Engineer: The starting design is a nanobody against DprA-like DNA processing chain A from Actinomycetes, with both chains numbered sequentially rather than by an antibody scheme.

Target: MPNPIPAEAASPYRILVTGSRSWTDWVTVWTALEDAIEQAHAQGYARYVVVHGGAKGADELAAKFCEDQAGWYSDYGNQTLTEECHPADWGAPCRPTCRHGYKIRADRTQYCPTAGVYRNQAMVDLGADLCLAFQVGNSKGTADCIRRAEKAGIPVRRYQPLRAALPERTDHA

Starting nanobody: DVQLQESGGGLVQAGGSLRLSCAASGSTSSIFSRGWWRQAPGKEREFVARIMVSGRAELADSVKGRFTISIDSAENTLALQMNRLKPEDTAVYYCFADRGVMYWGQGTQVTVSS

Predicted starting complex, target first:
């Protein structure tokens, strides 16, 4: 018997998305988000925030889910779906503890290669109820975010792309 | 691209039943949801029902308890079973598929006579 939980009903359910910039399987991302939202709804939530880093790949697909699907929740479900984007500040100066130093892009601008790590920690520090991870191979940025979420006690669900299981192609009839 | 073809529309008396079908062809992998909208003459389009790839269905309040949406997995065909039809259900019914971009069928007329 579900019990009304006013505090949880008033607070948004926060879903942290992390994943590879090369992730293209949008159906897996959207299905994972829809499934997480449905589970949160069963727990009494009616407001959901998708938190992501604004990168290409998984983040971009999560952002598009919010853009395309939010109307369904508001118009037909009396629920609210929003996104919270936290892009890395690649142009910021390296911190004194940065082991890599500045690097130079082709357009001759400088960037700090650890800016993504700082962004991942900032997102985790803001808190999340669930982390959805869409990793292709050994994507280091995604692995870093997973590690930080786990250290913070955030449950992590890991996904693999449907087409890249092992190996993609060896022989064809 | 996805091509959608509706069938099953027609004329039916109030209280009767009708079953719409929507066959999908073309690039049918990676469909997140499928469903139906309807439009009566002079009115805005109205959501009727959708079914997500997870199998979960959503129906408009005006049709809950009377309409059922399903996918025939063997034939990759979306169906809308419409029972206890009312004159207010008279409309052109459009099948849709959401692949991140919306695809629409050409529509099938449903007419419910009093």

How does it sit?

Analyst: Every structure and outcome here is computed, and no affinity is measured. The nanobody lies against target helices rich in aromatic and acidic residues. In CDR1, Ser30 touches the target's Trp26, while Phe32 nestles against the target's Trp26, Trp30, Glu34 and Gln69. In CDR2, Met52 meets the target's Glu34, Val53 meets its Thr31, and Arg56 forms salt bridges with its Glu34 and Glu38.

The binder's Arg50 and Asp98 hydrogen-bond to target Gln69. Its Phe47, Arg50 and Phe96 gather around target Trp72, with Phe47 also reaching Tyr76.

Engineer: What does serine 30 to tryptophan do in the binder's CDR1?

Analyst: The modelled interface improves. Serine reaches only the target's Trp26, whereas the indole also lies against its Trp30, Leu61 and Lys64. Burying more nonpolar surface probably outweighs the accompanying loss of the hydrogen bond from binder Arg50 to target Gln69. Binder Val53 also moves from target Thr31 to Val27. This mutant becomes the incumbent.

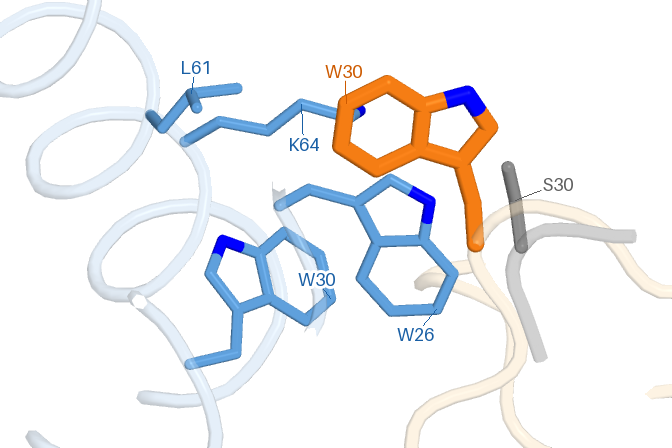
Serine 30 to tryptophan beside target Trp26, Trp30, Leu61 and Lys64, with the old side chain gray, the new one orange and target residues blue. The close-ups each come from a single predicted structure, whose polar contacts are dashed; a bond that most other predictions lack is treated as absent in the text.

Engineer: And valine 53 to asparagine, with phenylalanine 96 to tryptophan?

Analyst: Predicted affinity falls. The polar asparagine gives up valine's contact with target Val27, while the larger ring at 96, in CDR3, still rests on target Trp72. The pose shifts, restoring Arg50's hydrogen bond but pulling binder Trp30 off the target's Trp30, Leu61 and Lys64. Either mutation could be responsible, and neither is kept.

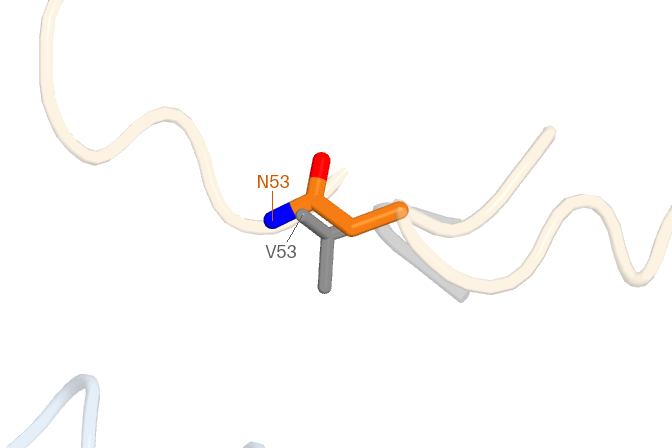
Valine 53 to asparagine, with no target residue near enough to draw.

Engineer: What about arginine 50 to tyrosine, in CDR2?

Analyst: That mutant scores far below the incumbent. Arginine lies against target Trp72, and with tyrosine no reliable binding arrangement emerges. A flexible, positively charged side chain may suit that indole better than a rigid phenol does.

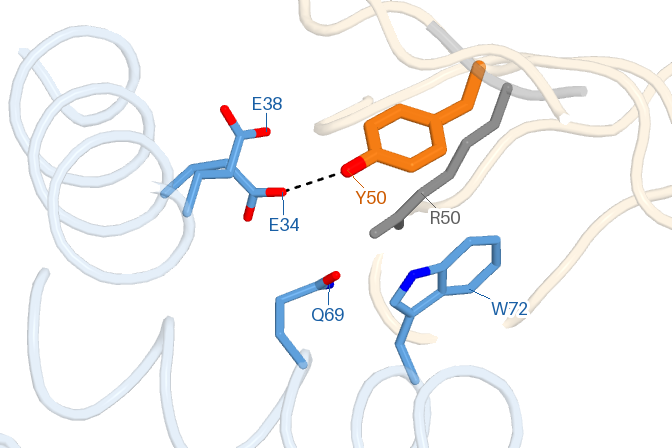
Arginine 50 to tyrosine, with target Glu34, Glu38, Gln69 and Trp72.

Engineer: Suppose we combine isoleucine 31 to glycine with valine 53 to isoleucine.

Analyst: The modelled interface deteriorates sharply. In the incumbent, Ile31 only grazes target Trp26 and Val53 sits on target Val27, but the mutant cannot be placed with confidence. Glycine might loosen CDR1, or isoleucine might crowd its site. The pairing leaves that open.

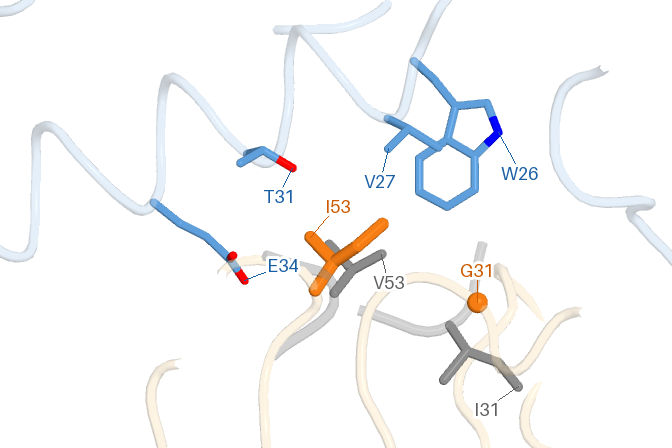
Isoleucine 31 to glycine and valine 53 to isoleucine, with target Trp26, Val27, Thr31 and Glu34.

Engineer: How does methionine 52 to phenylalanine fare alongside arginine 99 to phenylalanine?

Analyst: It is expected to be a stronger binder. Phe52 lies against target Glu34, as methionine did, and position 99 trades a glancing touch on target Asp68 for one on Trp26. The bigger change is a shift in pose. Binder Trp30 leaves the target's Trp30, Leu61 and Lys64 for a site lined by Asp25, Trp26, Val27, Arg163, Ala165, Leu166 and Pro167. The backbone of binder Ser29 also gains a hydrogen bond to target Arg163.

That new seating may explain the gain, though neither mutation can take sole credit. Both join Trp30 in the new incumbent.

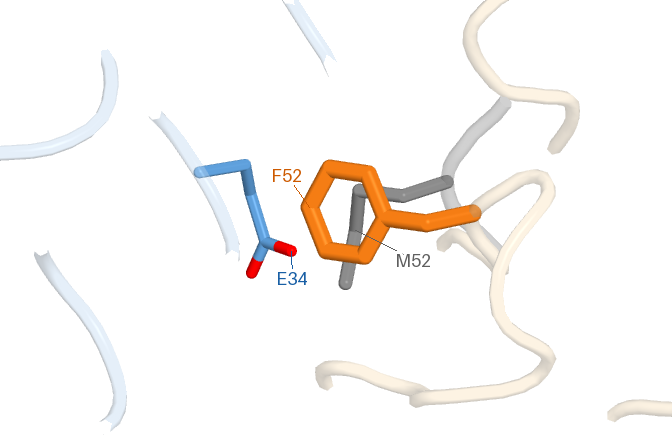
Methionine 52 to phenylalanine, next to target Glu34.

Engineer: Then what happens with phenylalanine 52 to arginine?

Analyst: Predicted affinity falls steeply. The ring's contact with target Glu34 gives way to an uncertain pose, although opposite charges might seem a natural match. Binder Arg56 already pairs with that glutamate, so position 52 may serve better as nonpolar packing.

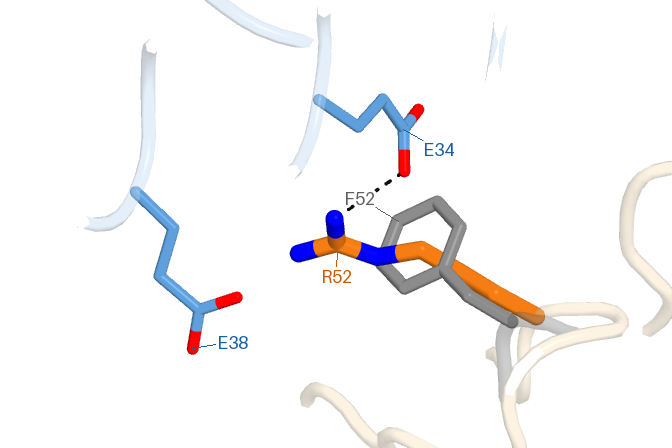
Phenylalanine 52 to arginine, with target Glu34 and Glu38.

Engineer: And valine 101 to arginine, in CDR3?

Analyst: It scores below the incumbent. Neither side chain keeps a consistent contact with the target, yet binder Ser29 loses its bond to target Arg163, and binder Trp30 slips off Arg163 and Leu166. The effect seems indirect, and the contacts do not show how it arises.

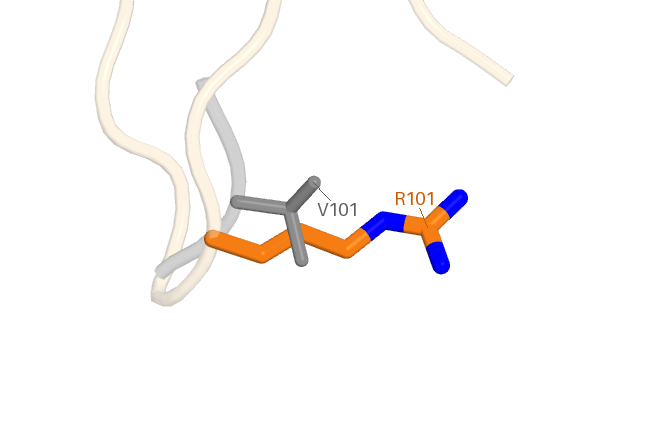
Valine 101 to arginine, with no target residue within drawing distance.

Engineer: What comes of tryptophan 30 to arginine plus methionine 102 to leucine?

Analyst: This is expected to be a much weaker binder. No dependable pose remains. Binder Met102 has no lasting target contact to lose, so suspicion falls on removing the indole from between the target's Trp26 and its Arg163 loop, though the pair cannot prove it.

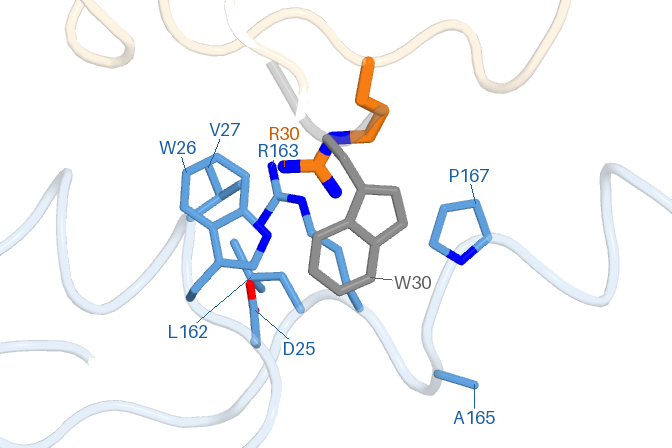
Tryptophan 30 to arginine laid onto the incumbent's pose, with target residues including Trp26, Val27, Arg163 and Pro167.

Engineer: And tryptophan 30 to arginine with glutamate 58 to valine?

Analyst: The modelled interface deteriorates. Of the tryptophan's partners on the target, arginine keeps only Val27, and binder Ser29's backbone bond disappears. Valine at 58, in CDR2, makes no stable contact, but it removes a negative charge near target Glu34. That relief may be why this mutant still holds a pose.

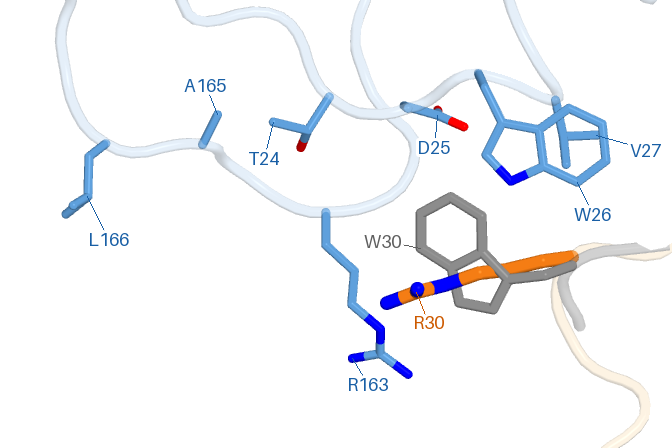
Tryptophan 30 to arginine, with target residues including Asp25, Trp26, Val27 and Arg163.

Engineer: Where does serine 29 to aspartate with valine 101 to arginine land?

Analyst: It scores about level with the incumbent, which stays. Asp29 keeps the hydrogen bond to target Arg163, which uses the backbone and so does not need serine. Arg101 again finds no steady partner, and binder Trp30 loses target Ala165. Since Arg101 alone is unfavorable, aspartate may compensate, perhaps through attraction to Arg163.

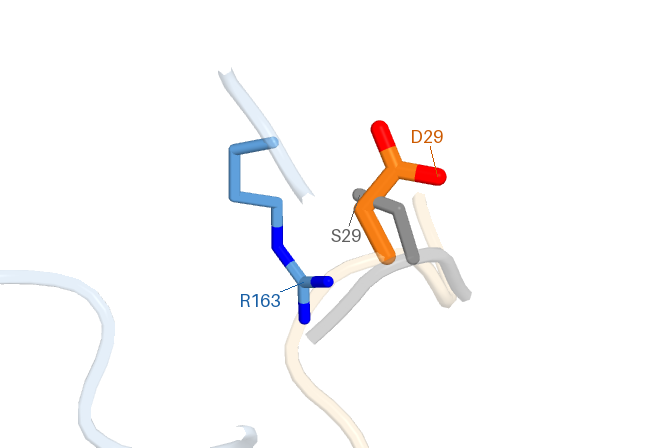
Serine 29 to aspartate, beside target Arg163.

Engineer: What does tryptophan 30 to arginine do by itself?

Analyst: Predicted affinity falls a long way. The indole's broad contact is gone, and no trustworthy pose replaces it. Arginine probably fits poorly in a largely nonpolar site that already holds the target's Arg163. The milder loss with Val58 suggests that removing the glutamate helps, at least alongside Arg30.

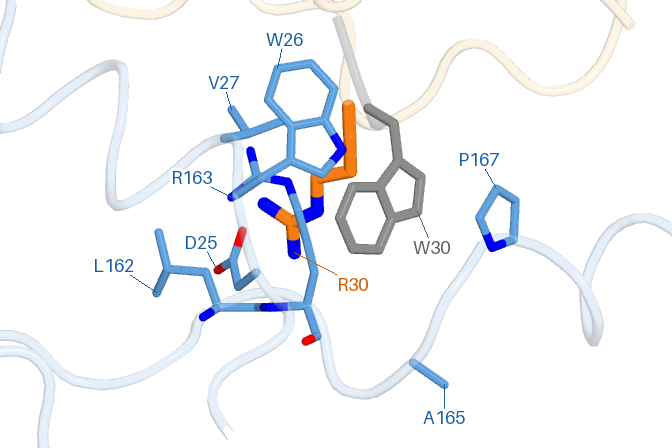
Tryptophan 30 to arginine alone, laid onto the incumbent's pose near target Trp26, Val27, Arg163 and Pro167.

Engineer: How about tryptophan 30 to serine with phenylalanine 32 to tyrosine?

Analyst: The mutant scores far below the incumbent. Its placement is unresolved. Serine is too small to fill the indole's site, while tyrosine brings a hydroxyl to where phenylalanine meets the target's Trp26, Trp30, Glu34 and Gln69. Both could contribute.

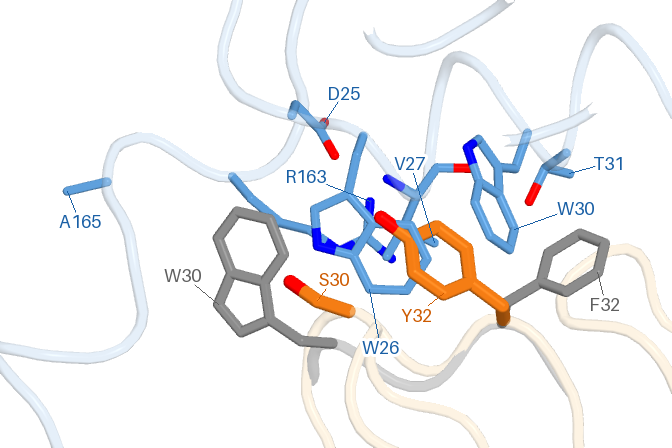
Tryptophan 30 to serine and phenylalanine 32 to tyrosine laid onto the incumbent's pose, with target residues including Trp26, Trp30 and Arg163.

Engineer: And phenylalanine 52 to histidine?

Analyst: The modelled interface deteriorates badly. Phenylalanine rests on target Glu34, while histidine yields no convincing pose, so a ring alone is apparently insufficient. Methionine and phenylalanine both hold this spot and arginine and histidine do not, which points to a preference for hydrophobic side chains.

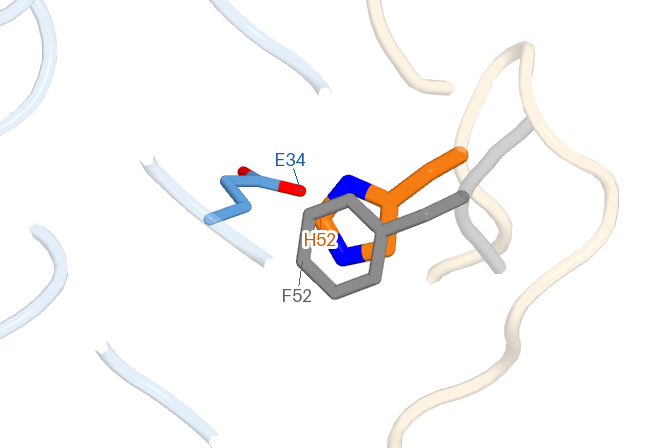
Phenylalanine 52 to histidine, next to target Glu34.

Engineer: What follows from phenylalanine 32 to tyrosine with serine 54 to arginine?

Analyst: A much weaker binder is expected. Tyr32 keeps the target's Trp26, Trp30 and Glu34 but loses Gln69. In CDR2, where serine just brushes target Glu34, Arg54 reaches target Thr31 and forms a salt bridge with Asp35. The new charge pair does not rescue the mutant. The hydroxyl at 32 may be the problem, but it is never tested alone.

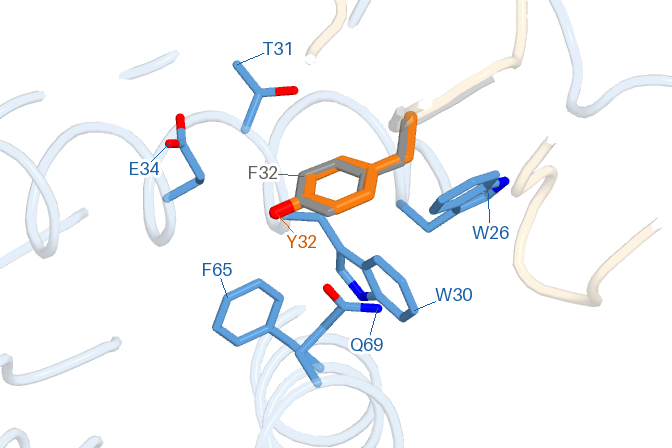
Phenylalanine 32 to tyrosine, with target Trp26, Trp30, Thr31, Glu34, Phe65 and Gln69.

Engineer: And phenylalanine 32 to valine with arginine 50 to asparagine?

Analyst: Predicted affinity falls heavily. No credible pose is found. Valine probably cannot span the target's Trp26 and Trp30 as the ring does, and asparagine may be too short to replace arginine, which in the incumbent both lies on target Trp72 and hydrogen-bonds to Gln69. Their effects cannot be separated.

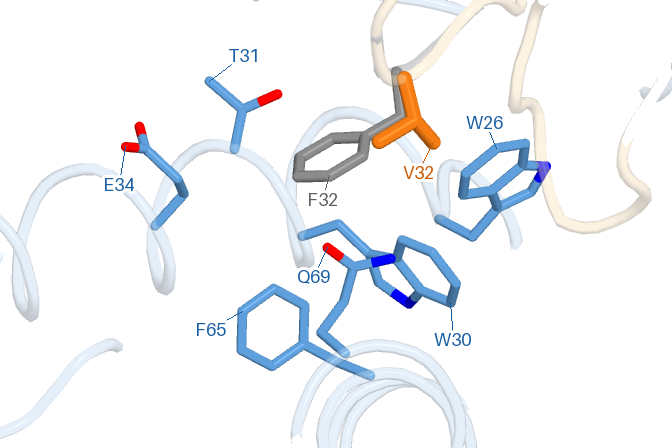
Phenylalanine 32 to valine laid onto the incumbent's pose, with target residues including Trp26, Trp30, Glu34 and Gln69.

Engineer: Which design comes out best overall?

Analyst: The one carrying serine 30 to tryptophan, methionine 52 to phenylalanine and arginine 99 to phenylalanine. It scores far above the start, although confidence in its modelled interface is only moderate.

Final nanobody: DVQLQESGGGLVQAGGSLRLSCAASGSTSWIFSRGWWRQAPGKEREFVARIFVSGRAELADSVKGRFTISIDSAENTLALQMNRLKPEDTAVYYCFADFGVMYWGQGTQVTVSS

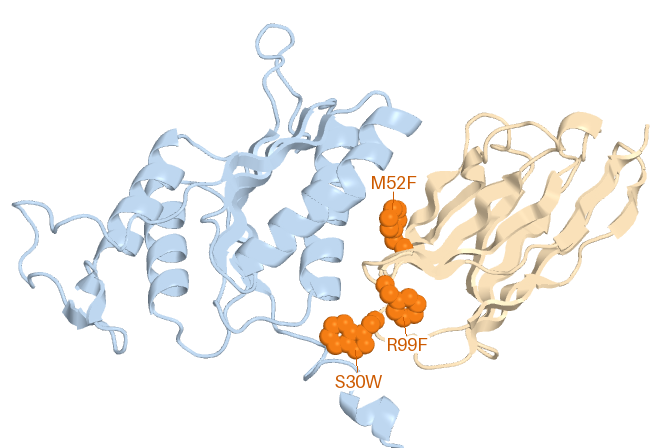
The whole final complex, with the target pale blue, the binder pale orange and side chains that differ from the start as orange spheres.

Engineer: So what does this target want from a binder?

Analyst: The predictions favor tryptophan at binder position 30, between the target's Trp26 and its Arg163 loop, with the backbone at 29 bonded to Arg163. They favor a hydrophobic side chain at 52 against target Glu34, and arginine at 50 for target Trp72 and Gln69. Phenylalanine looks best at 32, though every alternative comes with another mutation, and Phe99 is supported only together with Phe52.

The model also places binder Trp37, Phe47 and Phe96 around target Trp72, Asp98 on Gln69, and Arg56 on Glu34 and Glu38. Binder Glu58, close to that acidic patch, is a possible liability.

The predictions argue against arginine at 30, tyrosine at 50, arginine or histidine at 52, and arginine alone at 101. Despite the target's acidic surface, they give no reason to trade nonpolar packing for extra positive charge.